The target is the HTH asnC-type domain-containing protein from Halobacteria.

Target sequence: MDDGSTNDVDGIDREILQILLQDPRMPYSEIASRLEAAGYQMSAEGVRHRVVKLFDESEIFLLTSPQARNWEVLRLNVVVKDEPGATEATFEQLGTQNFWLVCRGFGSVDIHGVATVANVAEADALVTAVRALDEVTSVSYFLETDRITNIHDYMGG

Starting minibinder sequence: MKKVPPFYLALNPDYRYELYKDDDGNYYVVRDDGKIVLYISIDADGIDISPDDDDDIFIFILFLRR

Co-folded model of the target and the binder:
Amino acid sequence: MDDGSTNDVDGIDREILQILLQDPRMPYSEIASRLEAAGYQMSAEGVRHRVVKLFDESEIFLLTSPQARNWEVLRLNVVVKDEPGATEATFEQLGTQNFWLVCRGFGSVDIHGVATVANVAEADALVTAVRALDEVTSVSYFLETDRITNIHDYMGG
Amino acid sequence: MKKVPPFYLALNPDYRYELYKDDDGNYYVVRDDGKIVLYISIDADGIDISPDDDDDIFIFILFLRR
């Protein structure tokens, strides 16, 4: 059936993404039923076509819960020297380390990194390695003890 | 077989992982020692994610729009 016959294409894709983030194995027929309940008309085949396109056009992150493995999540903030190129060099160096998220931005710190480590000793080793980088002035950090995650809020709903 | 856009996997911090896409539109995750640790198939009825990891992990897919 024609999957281009929708009232709100962006809204449909958003709903599909929200469903898949909570249950990536949900059958397309059930996804279509949920879309219908939300006011969209979409066949299971239309859902499949949109899923294929979403995978092809999106960045994909596959993450696990560190608590299931007794792993720790380390978050750190980096301040670099006030020199040309310091932020870029440090940003690239963190990208070669065991961080699954590295951000540079505007604010009171220059770079933010997030890593999963097996234990506190590995967290300490990673913080120490970042502190040793040539352009780094200071590093502050914490280890997560708990988290509330609502991916719907991330998607800007 | 093509490497897809950069992503990180936090499955085991001792390894690095990359995501690849095959010509049939399926995805697989390769560990830096060459082992295929995850396969994602976009099947006719739904998404098949296998094997379920033998390391007691939760797997979820996060899509980010550009």

All structures and changes in binding described here are computed predictions, and none has been checked by measurement.

## Trial 1: L19M + F58H

It would seem that L19M + F58H leaves predicted affinity for the target where it was. In binder strand 2, methionine rests on target I60 as leucine does. In strand 6, residue 58 only grazes target L63, T64 and S65 with either ring. The starting design remains the template, the best design so far on which each new swap is made.

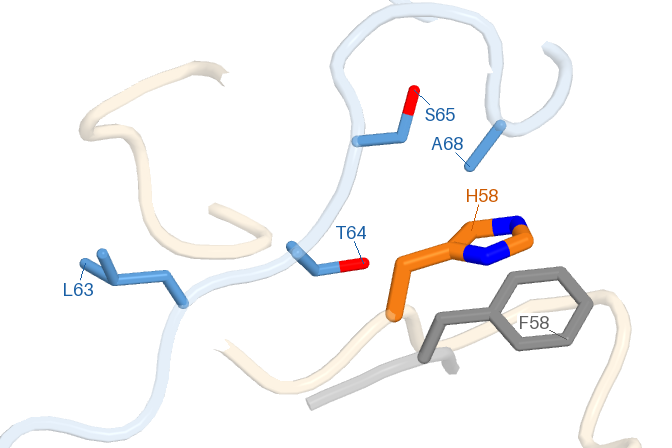
F58H is shown with the old side chain in gray, the new one in orange, and target L63, T64, S65 and A68 in blue. Dashes in these pictures mark polar contacts in a single prediction; the text follows the consensus of the predictions, so the two can differ.

## Trial 2: D45Y + I49R

In this binder, D45Y + I49R is predicted to reduce binding. In the template, loop residue D45 pairs its backbone with target Y28, and I49 of strand 5 lies against target P24 and R25. The variant cannot be placed reliably on the target and is dropped. Arginine beside target R25 may be repelled, but neither swap is tested alone.

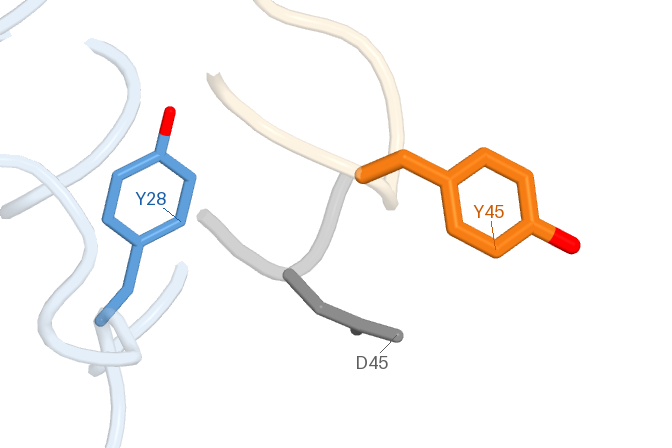
D45Y is shown near target Y28, with the variant laid onto the template's pose.

## Trial 3: N12D

N12D, in a binder loop, has a neutral influence on modelled binding. Asparagine and aspartate both make only glancing contact with target W71, so the added charge has no evident partner. The salt bridges from binder D55 to target R69 and binder R65 to target D13 disappear at little apparent cost. The template is unchanged.

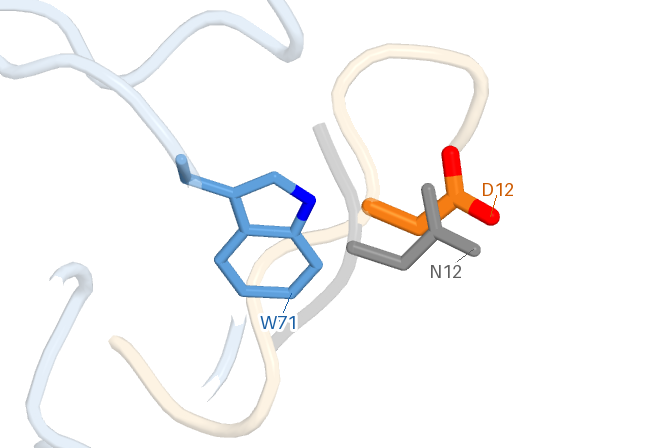
N12D is shown beside target W71.

## Trial 4: I42F

Swapped into the template, I42F boosts predicted binding. This strand 4 residue keeps its backbone hydrogen bond to target R48 and its packing on V52 and F55, and now also reaches V51. The larger ring probably covers this hydrophobic helix face more fully. Strand 6 also rearranges, with binder F60 meeting target F55 and binder I61 pairing with the backbone of target F61. I42F is carried forward.

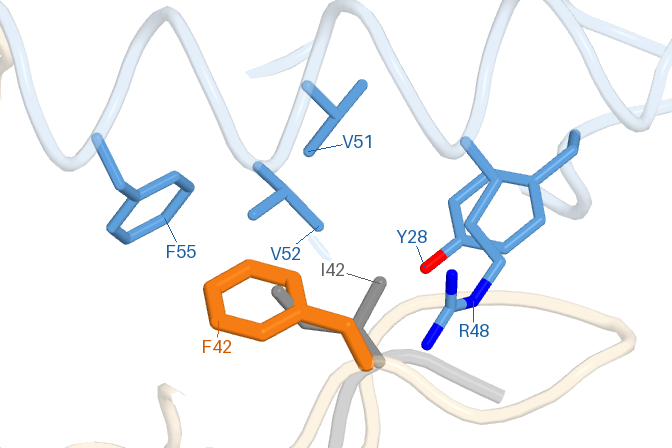
I42F is shown with target Y28, R48, V51, V52 and F55.

## Trial 5: V29F + G46Y

V29F + G46Y would seem to leave computed affinity about the same. In binder strand 3, F29 reaches target I60, whereas valine only brushes target L62. Binder residue 46 bonds to target Y28 through its backbone, which glycine and tyrosine both supply. The added bulk brings no clear net benefit, and neither swap is kept.

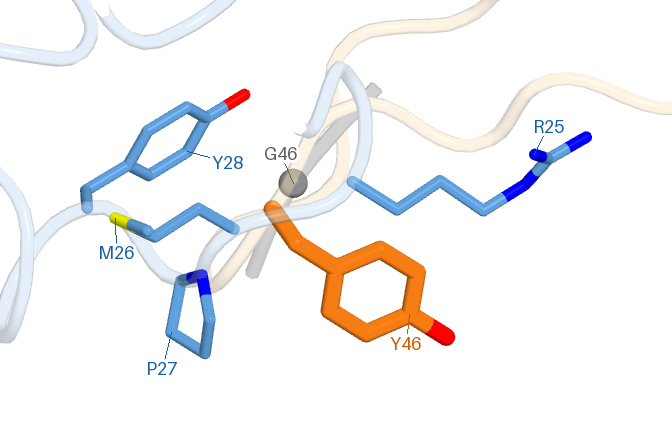
G46Y is shown with target R25, M26, P27 and Y28.

## Trial 6: F63R

In this binder, F63R does not appreciably alter predicted binding. Strand 6 of the template sits one residue out of its starting register, so binder F63 pairs with the backbone of target E59 and lies on F61, I151 and Y154. Arginine retains the pairing and the Y154 contact, which suggests that the ring is dispensable. The template keeps F63.

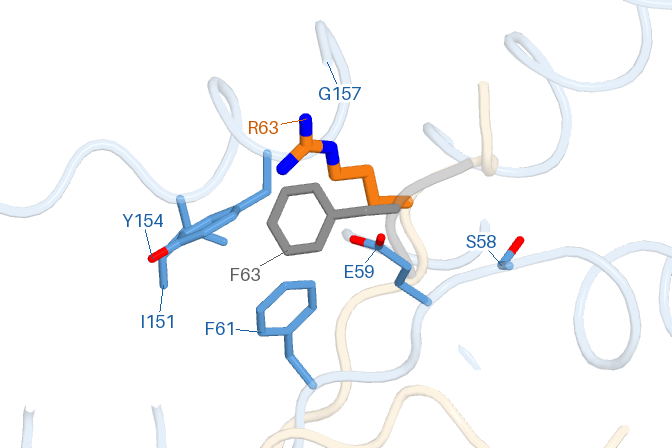
F63R is shown with target residues including E59, F61, I151 and Y154.

## Trial 7: Y27M + F60W

Y27M + F60W, within the binding region, is expected to disfavor binding. Methionine preserves the packing of binder residue 27 on target F55 and I60. Binder residue 60, however, leaves target P24, F55 and L62 for L63, T149 and I151, and binder A10 and I59 lose backbone bonds to the target strand. Tryptophan may be too large for the original site, although its effect is not isolated. Both swaps are discarded.

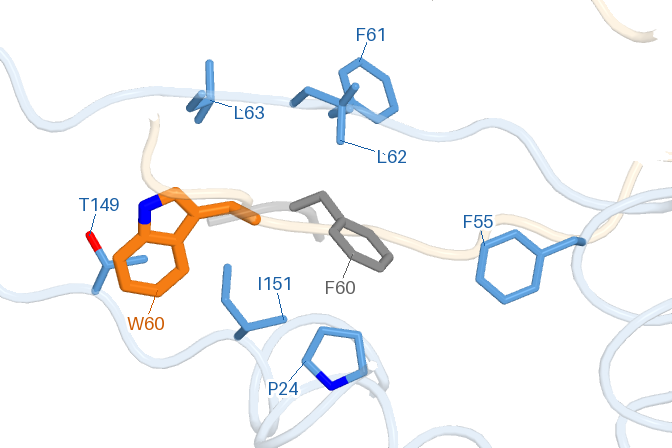
F60W is shown with target residues including P24, F55, L62, L63, T149 and I151.

## Trial 8: F58W

Swapped into the template, F58W leaves modelled binding essentially unchanged. Where phenylalanine scarcely meets target L63, tryptophan pairs with its backbone and rests on target S65. Losses elsewhere, including the contact of binder F60 with target F55, may offset these gains. The template stays as it is.

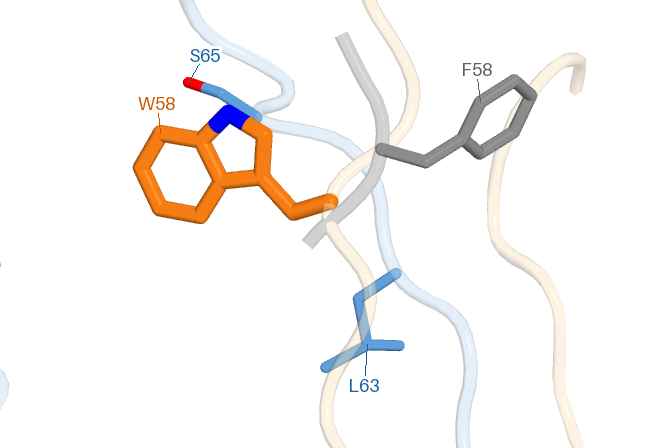
F58W is shown with target L63 and S65.

## Trial 9: L9I + I49V

It would seem that L9I + I49V leaves predicted affinity where it was. In binder strand 1, either isomer at position 9 sits against target L62. The shorter V49 gives up packing on target P24 and only skims R25, so this edge of the interface appears to tolerate modest trimming. Neither swap is retained.

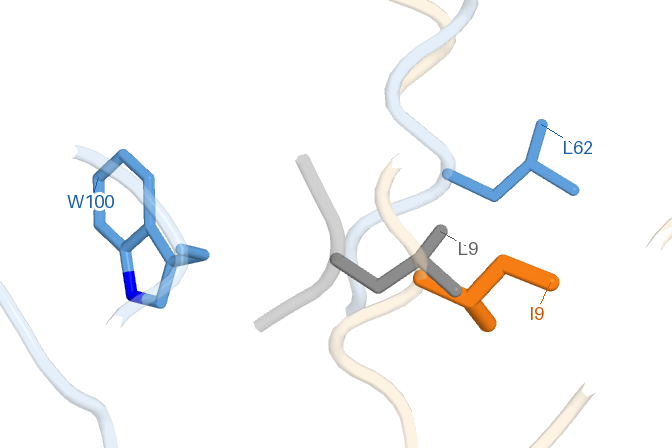
L9I is shown with target L62 and W100.

## Trial 10: A10N + I49L + F58W + I59H

In this binder, A10N + I49L + F58W + I59H boosts computed binding. Binder H59 keeps the backbone pairing with target L63 and adds a hydrogen bond to the backbone of target L21, which an isoleucine side chain cannot make. Binder L49 preserves the contacts with target P24 and R25, and W58 makes little contact. Binder N10 retains the backbone bond to target T64 but loses alanine's contacts with L62, L63 and W100. The new histidine bond is a plausible contributor, but no single swap can be credited. All four enter the template.

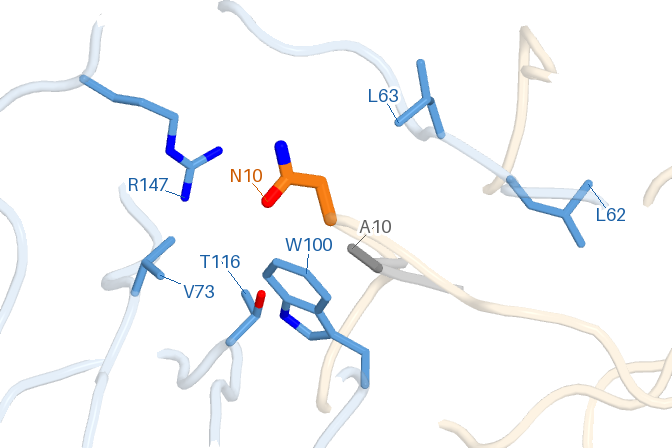
A10N is shown with target residues including L62, L63 and W100.

## Trial 11: D43N

D43N, in binder strand 4, is predicted to have a neutral influence on binding. The hydrogen bond to target Y28 persists and the one to R48 is lost. Aspartate makes these through its backbone, which may explain why its charge matters little. The template keeps D43.

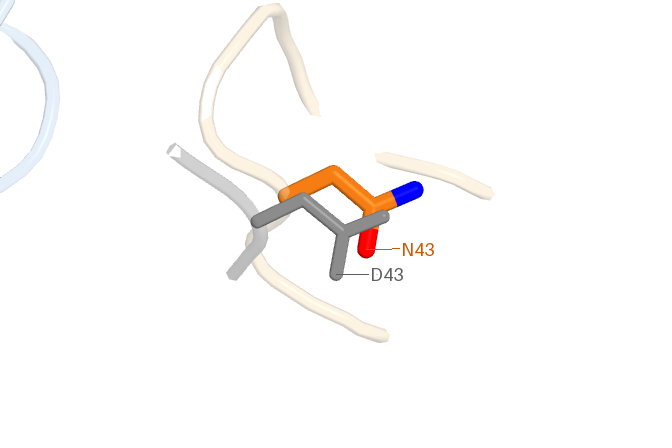
D43N is shown alone, with no target residue near enough to be drawn.

## Trial 12: F63R

Swapped into the current template, F63R boosts predicted binding. Arginine gives up the ring's contacts with target I151, Y154 and M155, but stays on F61, keeps the backbone pairing with E59 and adds a salt bridge to that glutamate. The bridge is absent in trial 6, where the same swap is neutral, so the benefit probably depends on how the surrounding residues position the charge. F63R is carried forward.

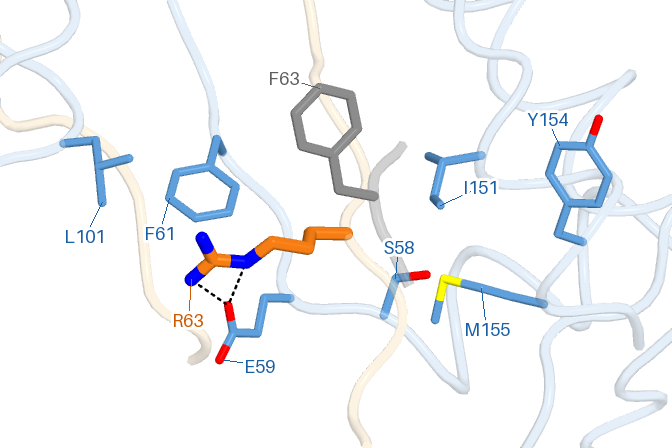
F63R is shown with target residues including E59, F61, I151, Y154 and M155.

## Trial 13: L62V

It would seem that L62V leaves modelled affinity far lower. Binder L62 projects from strand 6 into a largely hydrophobic pocket lined by target L17, L54, F55, S58 and I60. Valine reaches only L17 and S58. Shorter and branched closer to the backbone, it probably leaves much of the pocket empty. The swap is rejected.

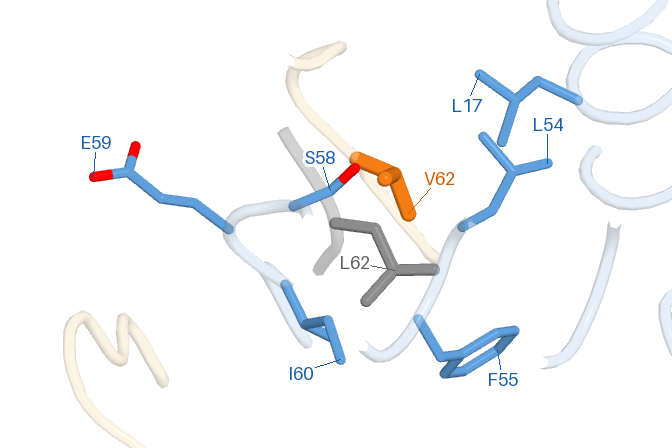
L62V is shown with target L17, L54, F55, S58, E59 and I60.

## Trial 14: D45M + L64M

In this binder, D45M + L64M sharply reduces predicted binding. In the template, D45 pairs with the backbone of target Y28, and L64 of strand 6 covers target V9, L17, L54 and E57. No dependable bound structure emerges for the variant, so new contacts cannot explain the loss. Trial 2 also replaces D45 and lacks a reliable pose, hinting that aspartate supports this loop, but a second swap is present each time. The template stands.

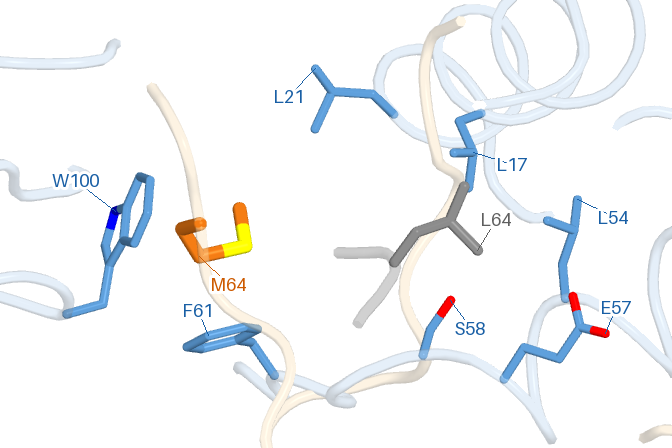
L64M is shown near target residues including L17, L54 and E57, with the variant laid onto the template's pose.

## Trial 15: F7Q + F60L + L62A + R63W

Within the binding region, F7Q + F60L + L62A + R63W strongly disfavors computed binding. Binder Q7 loses the packing on target F61, and binder L60 holds target F55 but releases L20 and P24. Binder A62 hardly enters the pocket that leucine fills, and W63 cannot form the salt bridge to target E59. Given trial 13, L62A is a likely contributor, though its share is unknown. None of the swaps is kept.

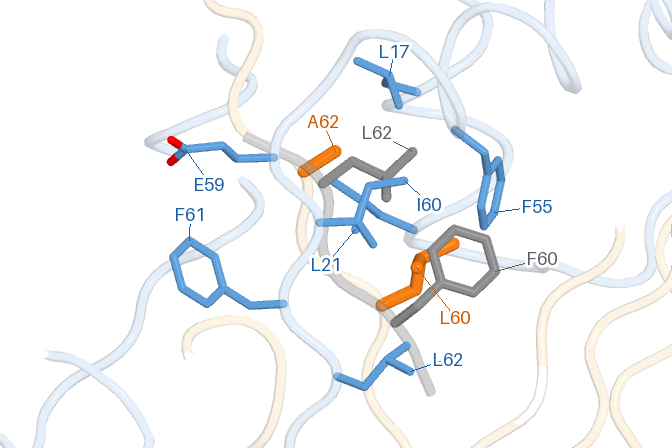
L62A and F60L are shown near target residues including L17, F55 and I60, with the old binder laid onto the new pose.

## Trial 16: I47Y

Swapped into the template, I47Y is predicted to impair binding severely. In binder strand 5, isoleucine fits among target L20, Y28 and V51. Tyrosine keeps L20 but turns to P24, bonding to its backbone. Meanwhile binder F42 loses its backbone bond to target R48, and binder D43 and D45 lose theirs to Y28. The long ring probably pries this segment away, and I47 is retained.

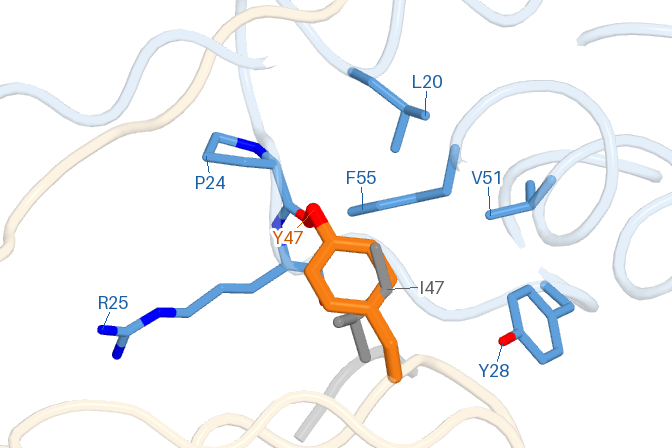
I47Y is shown with target L20, P24, R25, Y28, V51 and F55.

## Trial 17: L49A

L49A would seem to leave predicted affinity lower. Leucine's packing on target R25 gives way to a backbone hydrogen bond, and binder F60 loses contact with target L20. Since valine is tolerated here in trial 9 with little R25 contact, alanine may simply be too small to support the neighboring packing. The template keeps L49.

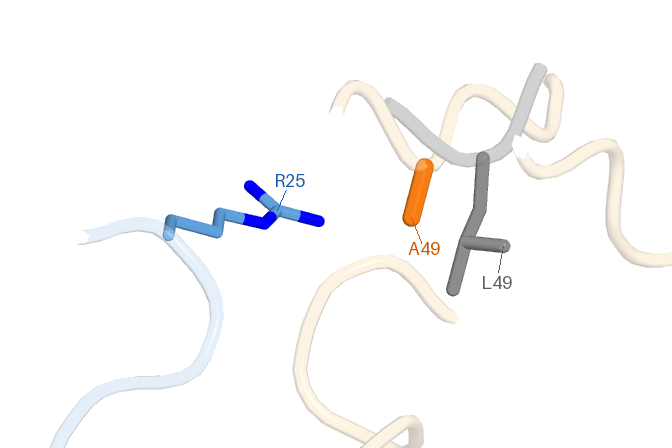
L49A is shown beside target R25.

## Trial 18: P6A + I57P

In this binder, P6A + I57P boosts modelled binding. Both positions lie in loops. Binder A6 rests on target I60, whereas proline has no consistent contact. Binder P57 keeps the backbone bond to target S65, while nearby binder D56 gains a hydrogen bond to target T64 and binder D52 a salt bridge to target R25. Removing one proline may free the approach to strand 1, and adding the other may stiffen the loop before strand 6, but their effects are not separated. Both swaps are kept.

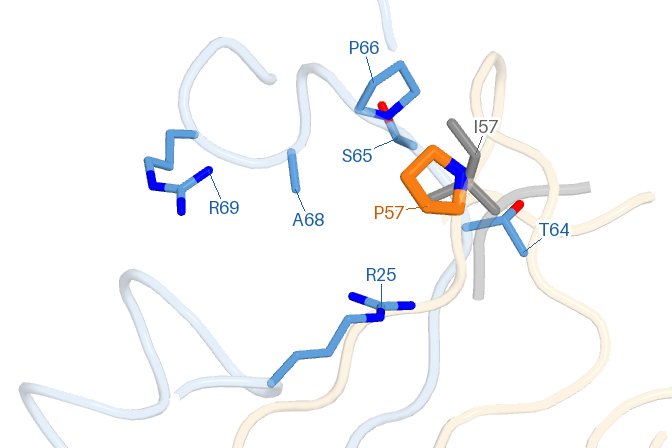
I57P is shown with target R25, T64, S65, P66, A68 and R69.

## Final design

The design from trial 18 is the best overall and is predicted to bind far better than the start, with a confidently modelled interface. It carries P6A + A10N + I42F + I49L + I57P + F58W + I59H + F63R.

Final sequence: MKKVPAFYLNLNPDYRYELYKDDDGNYYVVRDDGKIVLYISFDADGIDLSPDDDDDPWHFILRLRR

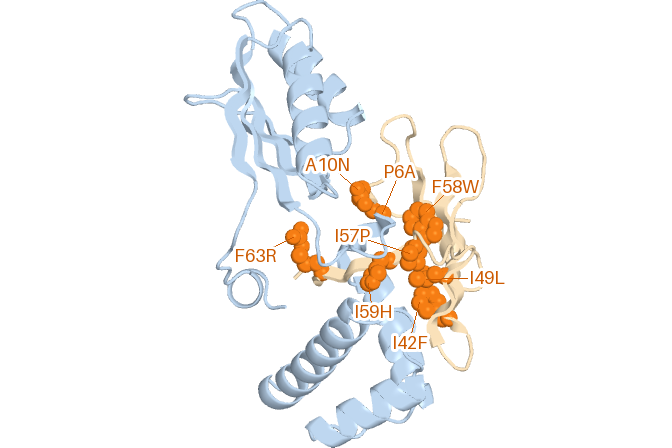
The final complex is shown with the target in pale blue, the binder in pale orange, and side chains that differ from the start as orange spheres.

## What the target wants from a binder

The predictions favor a binder that pairs backbone to backbone with the target segment from E59 to S65, here through F7 and L9 and through P57, H59, I61 and R63. They also favor well-fitted hydrophobic side chains over the neighboring helices. Binder position 62 suits leucine, which reaches target L17, L54 and F55. Position 42 suits phenylalanine against target V51, V52 and F55, and position 47 suits a compact isoleucine among target L20, Y28 and V51. Phenylalanine at 60 also appears preferred, although it is only replaced alongside other swaps.

Around this core, the models favor an aliphatic residue larger than alanine at binder position 49, and arginine at 63 when it can reach target E59. Binder A6, N10, P57, W58 and H59 are supported only as parts of combinations. Positions 12, 19, 29, 43 and 46 tolerate the swaps tried without clear gain.

The predictions argue against shortening binder L62, placing tyrosine at 47 or cutting 49 back to alanine. With less certainty, they also argue against resizing F60 or replacing D45 in the loop that meets target Y28.